A binder to this site on an HxlR-family DNA-binding transcriptional regulator from Actinomycetes faced a mixed chemical problem. It had to cover a helix bearing both charged and nonpolar side chains, along with neighbouring strands and a loop where arginines lay among small hydrophobic residues and exposed backbone.

Target sequence: MSSDSVCTRFHVAMELIGARWSGAVIHMIFKGAHRYGDIKAAIPGINDTMLARRLRELESAGLVERRVLATSPVRAEYHLTRMGEELRPALDELVTWSHKWITLPGDHPGQAAG

The starting design, an 82-residue minibinder: SMSLKEIFGLFGEAAEKIKKGIREEGDKNPIEHFVAAANKIFKKVMKYVEDNGVDNAGEVFDEALEEMDKAYQKILAAMAAQ

Modelled complex:
């Protein structure tokens, strides 16, 4: 079995979590945004069609689940599954990496650490 | 393909089935059955929003939650009557 080509499982994972807004949605659910409106408010620029699509895709992939809470009134919340929670360490490392290497428009040169 | 009105009507249909189960069959888990049905119906709402490119999906979800809550209240009333 050759190891010269891309790992199919890794490629599939990157296509899933690398879709536009998917990382942001997962990250905000990690941070405690569970109601649809809370998730949308936490991600400036996402529209309803895109958020609904991303949530459906993440649910279909088994990373996110919708929980209907039998309260008065009834509520629907989005939570990470065990599969989604196990992705957290990898995403945390990516966040750390991004703070080190990604420069945003308007960033100021920081003071050089000596 | 179902209209949004037809999808919302499924909440009421689920409530009637569960109420019958409480009344006639001694259903011991009506809330769990409702939660399962509500999730299936909500999945249809999400698919409708995606397929139709709805610009105000938040309003559609609010309506879905309202219909879900109406159905839930009917189930609670049926449980209390037993």
């Amino acid at each position: 079995m050759s190891s010269d080509s891309v790992c199919t499982r890794f490629h599939v994972a990157m296509e899933l979590i690398g879709a536009r807004w998917s990382g942001a949605v997962i990250h905000m659910i990690f941070k405690g945004a569970h109601r649809y409106g809370d998730i949308k408010a936490a991600i400036p620029g996402i529209n309803d069609t895109m958020l609904a699509r991303r949530l459906r895709e993440l649910e279909s992939a088994g990373l996110v689940e919708r929980r209907v809470l039998a309260t008065s009134p009834v509520r629907a919340e989005y939570h990470l599954t065990r599969m989604g929670e196990e992705l957290r360490p990898a995403l945390d490392e990516l966040v750390t990496w991004s703070h080190k290497w990604i420069t945003l428009p308007g960033d100021h040169p920081g003071q050089a650490a000596g | 393909s179902m209209s949004l009105k037809e999808i919302f009507g499924l909440f009421g249909e689920a409530a009637e089935k569960i109420k019958k189960g409480i009344r006639e069959e001694g259903d011991k888990n009506p809330i769990e059955h409702f939660v399962a049905a509500a999730n299936k119906i909500f999945k249809k709402v999400m698919k409708y929003v995606e397929d139709n490119g709805v610009d105000n999906a938040g309003e559609v979800f609010d309506e879905a939650l309202e219909e879900m809550d109406k159905a839930y209240q009917k189930i609670l009333a049926a449980m209390a009557a037993q």

Every structure here was computed, and every outcome was inferred from those models rather than measured. Each design was made from, and compared with, the best one so far, called the incumbent.

## Design 1: D69I

Binder D69, in helix 3, rested against target P73 and hydrogen-bonded to the backbone of target V74. Changing it to isoleucine was predicted to be very harmful. No reliable bound arrangement emerged, so the cause was uncertain, although a side chain branched so near the backbone may have fitted poorly against the target loop.

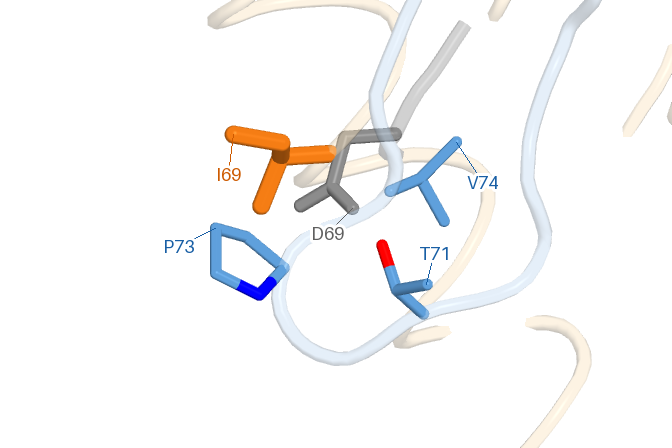
D69I beside target T71, P73 and V74, with the old side chain gray, the new one orange and target residues blue. These views use one predicted model apiece and draw its polar contacts as dashes; only those that persist from model to model count as bonds in the text.

## Design 2: E50K and L76V

In helix 2, binder E50 formed salt bridges with target R53 and R56 and lay near target E57, while L76 in helix 3 had no steady contact. Together, the changes were predicted to do great harm, and the binder could not be placed with confidence. Lysine was plausibly repelled by the arginines, but its effect could not be separated from that of L76V.

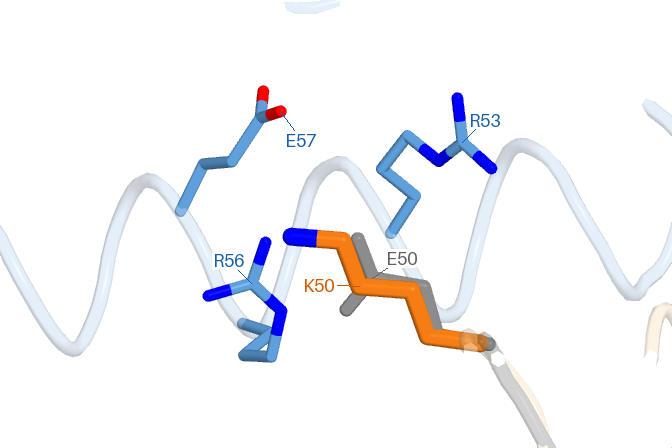
E50K, laid onto the earlier design's pose, with target R53, R56 and E57.

## Design 3: D55R

D55, in the binder loop between helices 2 and 3, only grazed target D48. Reversing its charge was predicted to be harmless, and the incumbent stayed. Arginine made equally marginal contact, probably too little for the opposite charges to matter.

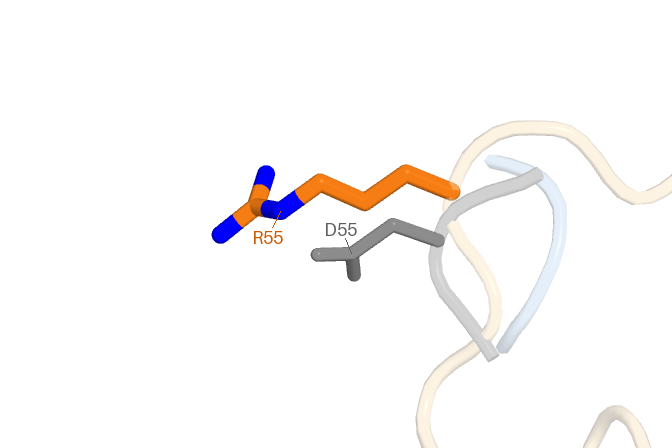
D55R, with no target residue close enough to be drawn.

## Design 4: F42Y

Binder F42, in helix 2, lay against R66 and A76 on the target's strands. Tyrosine was predicted to be harmless but brought no gain. It kept both contacts, and its added hydroxyl apparently found no useful partner.

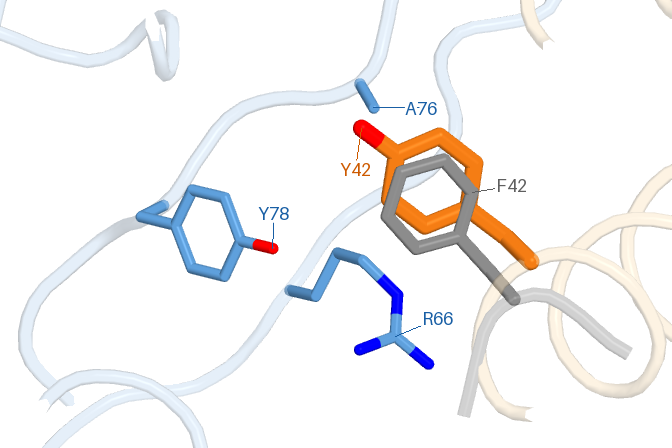
F42Y with target R66, A76 and Y78.

## Design 5: F42M

The same ring against target R66 and A76 was next exchanged for methionine. This change was predicted to be helpful, and the design became the incumbent. M42 touched R66 but no longer A76, so the contacts alone did not explain the gain. A flexible chain may have settled beside the arginine more easily than either aromatic ring.

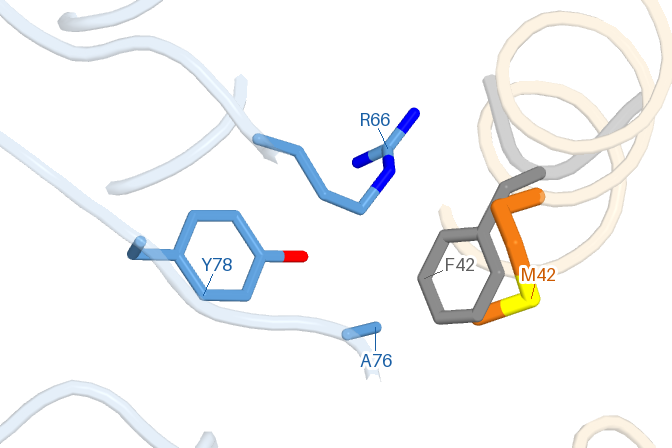
F42M with target R66, A76 and Y78.

## Design 6: N39D

Binder N39, in helix 2, made hydrogen bonds to target R66, including one involving backbone. Aspartate was predicted to be harmful, so asparagine stayed. D39 kept the backbone bond and formed a salt bridge with R66, but that pairing may not have repaid the cost of stripping water from a charged group.

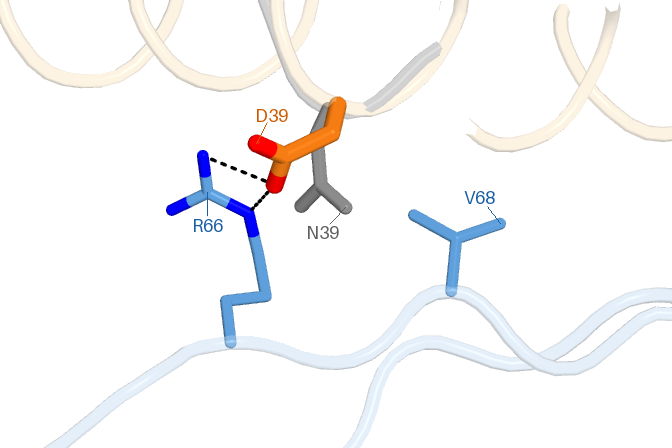
N39D with target R66 and V68.

## Design 7: N39Y

Tyrosine then replaced the asparagine that bonded to target R66. The prediction was of severe harm, with no dependable model of the complex. The large ring probably could not fit where a small amide had sat.

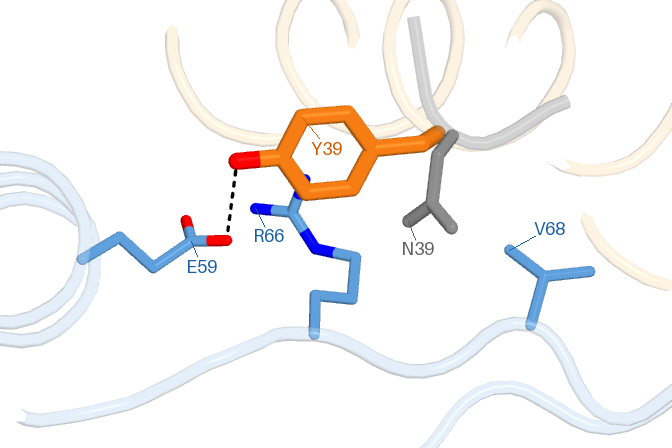
N39Y with target E59, R66 and V68.

## Design 8: N39Q

Glutamine preserved the amide that binder N39 presented to target R66, on a chain one carbon longer. It was predicted to be very harmful and left the binder's placement unresolved. Taken together, the variants suggested that this position needed both the short reach and the neutrality of asparagine.

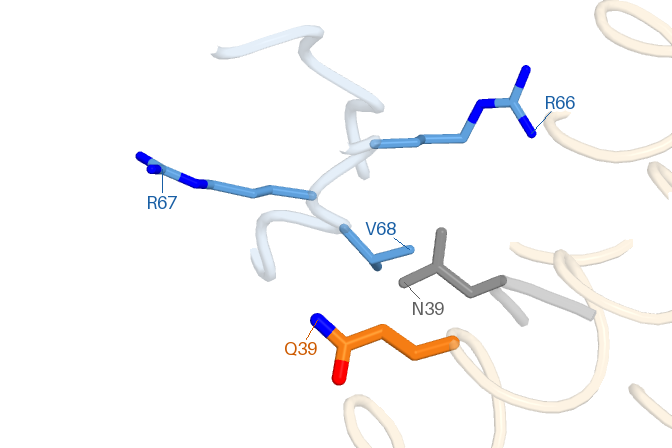
N39Q with target R66, R67 and V68.

## Design 9: M46R

Binder M46, in helix 2, nestled against target Y36, A52 and L55. Arginine here was predicted to be strongly harmful, and no convincing complex formed in the model. A likely reason was the arrival of a positive charge on a nonpolar patch flanked by target R56 and R66.

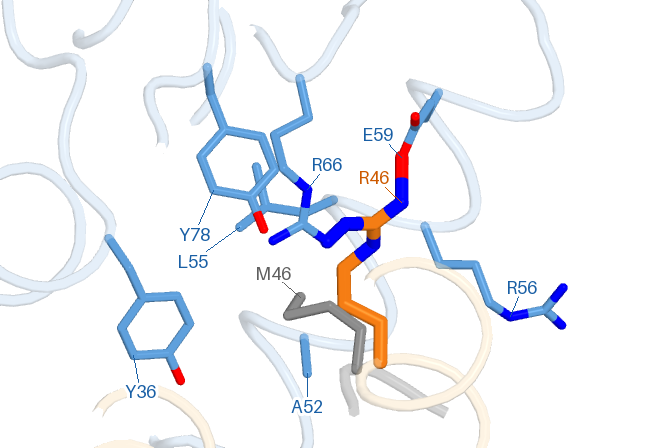
M46R with target Y36, A52, L55, R56, E59, R66 and Y78.

## Design 10: K47D

K47, in binder helix 2, had no lasting contact with the target. Aspartate was predicted to be very helpful and was carried forward. D47 formed a salt bridge with target R56, plausibly turning a repulsion into an attraction.

Other contacts shifted too. Binder E50 lost its salt bridge to R56 and reached target A52, binder M46 traded target L55 for R56, and binder N39 gained a hydrogen bond to the backbone of target R66.

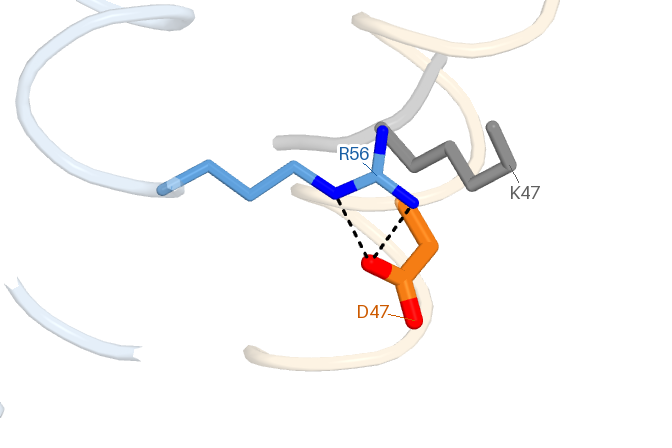
K47D with target R56.

## Design 11: E50V and M68A

Binder E50 now lay against target A52, R53 and R56, with a salt bridge to R53 and a hydrogen bond to its backbone. Binder M68, in helix 3, touched target V68 and V74. Shrinking both side chains was predicted to be helpful, giving a new incumbent.

V50 kept the packing without the polar bonds, and A68 retained only V74. Elsewhere, binder F34 reached target V74, binder L65 reached target A76, and binder V54 gained a backbone hydrogen bond to target T49. Smaller residues may have let the helices sit closer, though neither change could be credited alone.

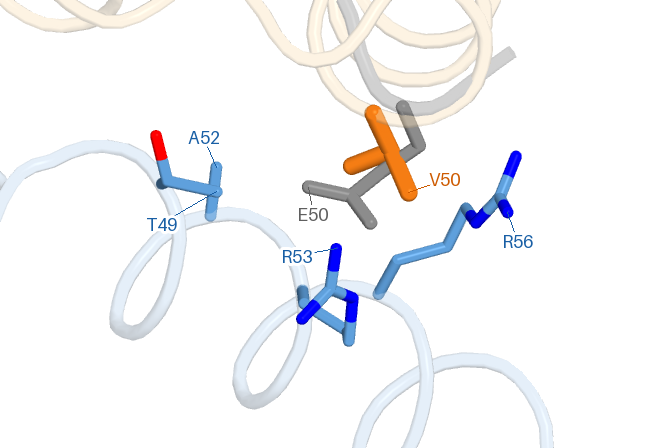
E50V with target T49, A52, R53 and R56.

## Design 12: I31N and D69Q

Binder I31, in helix 2, just brushed target A70, while D69 contacted target P73 and V74 and bonded to the V74 backbone. The pair was predicted to be harmless and was not adopted. N31 remained peripheral, and Q69 reproduced the aspartate's contacts, suggesting that the charge was dispensable. Binder Y72 lost its hydrogen bond to the backbone of target A70 at no evident net cost.

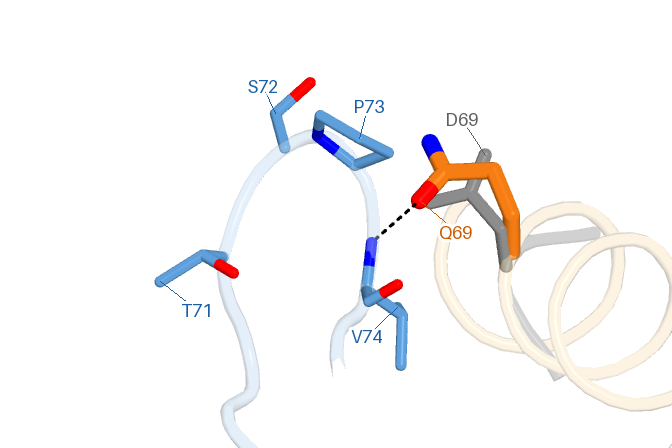
D69Q with target T71, S72, P73 and V74.

## Design 13: Q73V

In helix 3, binder Q73 made only glancing contact with target S72. Valine was predicted to be neutral, leaving the incumbent in place. It had no consistent target contact, as might be expected at the rim of the interface.

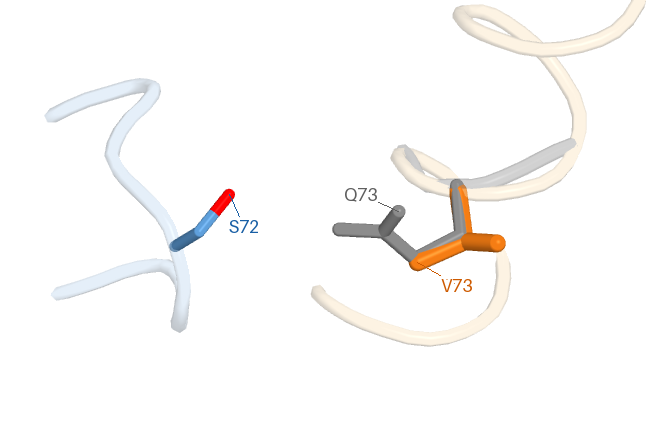
Q73V with target S72.

## Design 14: N56Y

Binder loop residue N56 scarcely reached target D48. The change to tyrosine was predicted to be harmless, without displacing the incumbent. The ring engaged D48 no more firmly, and the backbone bond between binder V54 and target T49 disappeared, apparently with little consequence.

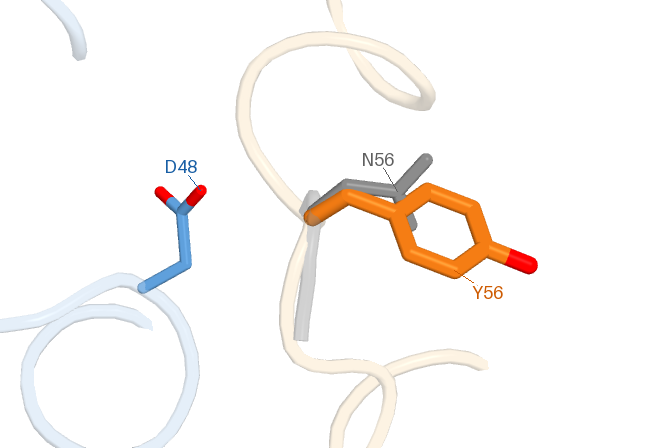
N56Y with target D48.

## Design 15: D55M

In the incumbent, binder D55 skimmed target D48 and T49. Methionine was predicted to make no real difference and was not kept. It touched both just as lightly, and binder V54 again lost its bond to T49. Acidic, basic and nonpolar residues had all fared alike here, probably because the side chain mostly faced solvent.

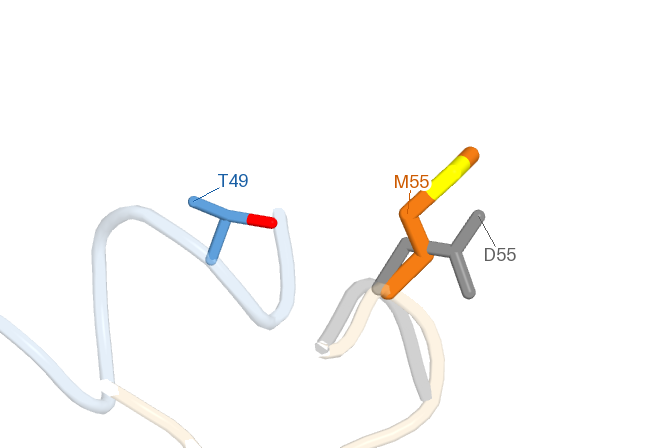
D55M with target T49.

## Design 16: M46E and A57P

Binder M46 leaned on target A52 and R56, while A57, at the start of helix 3, touched target D48 and made a backbone hydrogen bond to it. In combination the changes were predicted to be harmless, and the incumbent stood.

E46 kept contact with R56 and formed a salt bridge with target R66, but sat near the like charge of target E59. Proline, which has no backbone NH, lost the hydrogen bond but packed against target D48, T49 and A52. Gains and losses may have cancelled.

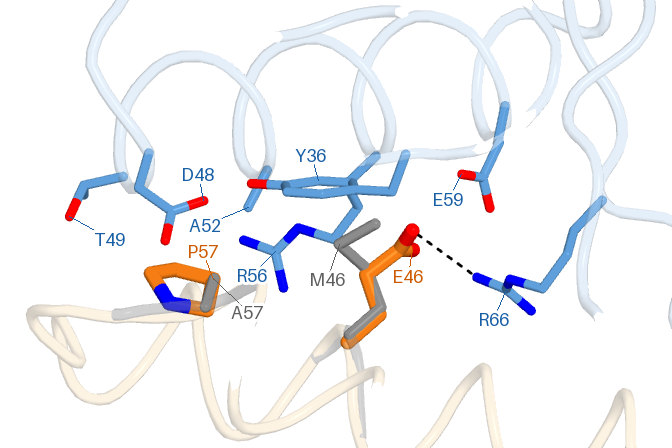
M46E and A57P with target Y36, D48, T49, A52, R56, E59 and R66.

## Design 17: I31V and D69F

These changes replaced binder I31, at the fringe of target A70, and D69, which met target P73 and V74 and bonded to the latter's backbone. They were predicted to be harmless and were not carried forward. V31 stayed marginal, while F69 gave up the hydrogen bond and spread across target S72, P73 and V74.

Packing could apparently substitute for that bond. The earlier harm from isoleucine may therefore have reflected its shape, or the less favorable design in which it was tried.

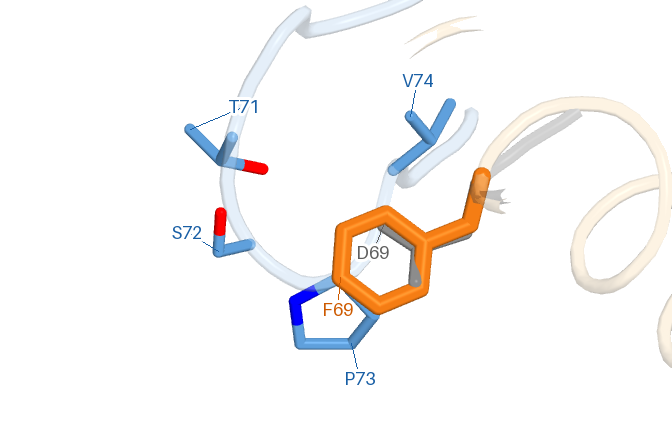
D69F with target T71, S72, P73 and V74.

## The final incumbent

Design 11 was the best overall, carrying F42M, K47D, E50V and M68A. It was predicted to be a large improvement on the start, and its interface was modelled with confidence.

Final sequence: SMSLKEIFGLFGEAAEKIKKGIREEGDKNPIEHFVAAANKIMKKVMDYVVDNGVDNAGEVFDEALEEADKAYQKILAAMAAQ

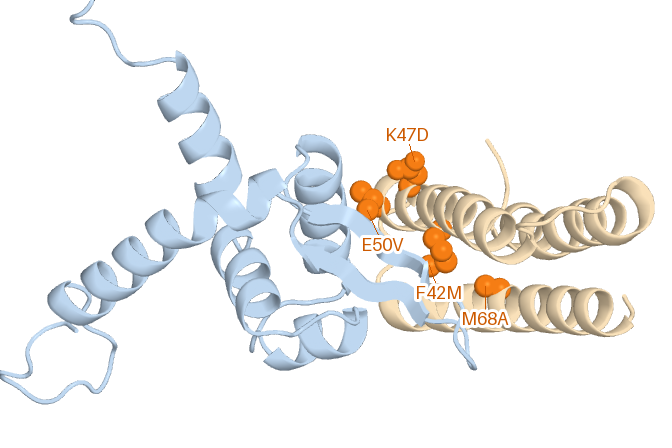
The final complex, with the target pale blue, the binder pale orange and side chains that differ from the start as orange spheres.

Along the target helix, the predictions favored acidic partners for target R56, supplied by binder D47 and D51, beside nonpolar packing from binder M46 and V50. At target R66, they favored asparagine at binder position 39 and flexible methionine over an aromatic ring at 42.

The target's strands and loop were covered by binder F34, V35, A38, L65, A68 and Y72, with the small residue at 68 favored in company with V50. Binder position 69 accepted either a hydrogen-bonding side chain or an aromatic ring. Binder F61 met target Y36, and the start of helix 3 made backbone bonds to target D48.

The predictions argued against replacing binder N39, against positive charge at 46, 47 and probably 50, and against isoleucine at 69. They offered little reward for the changes tried at peripheral positions 31, 55, 56 and 73.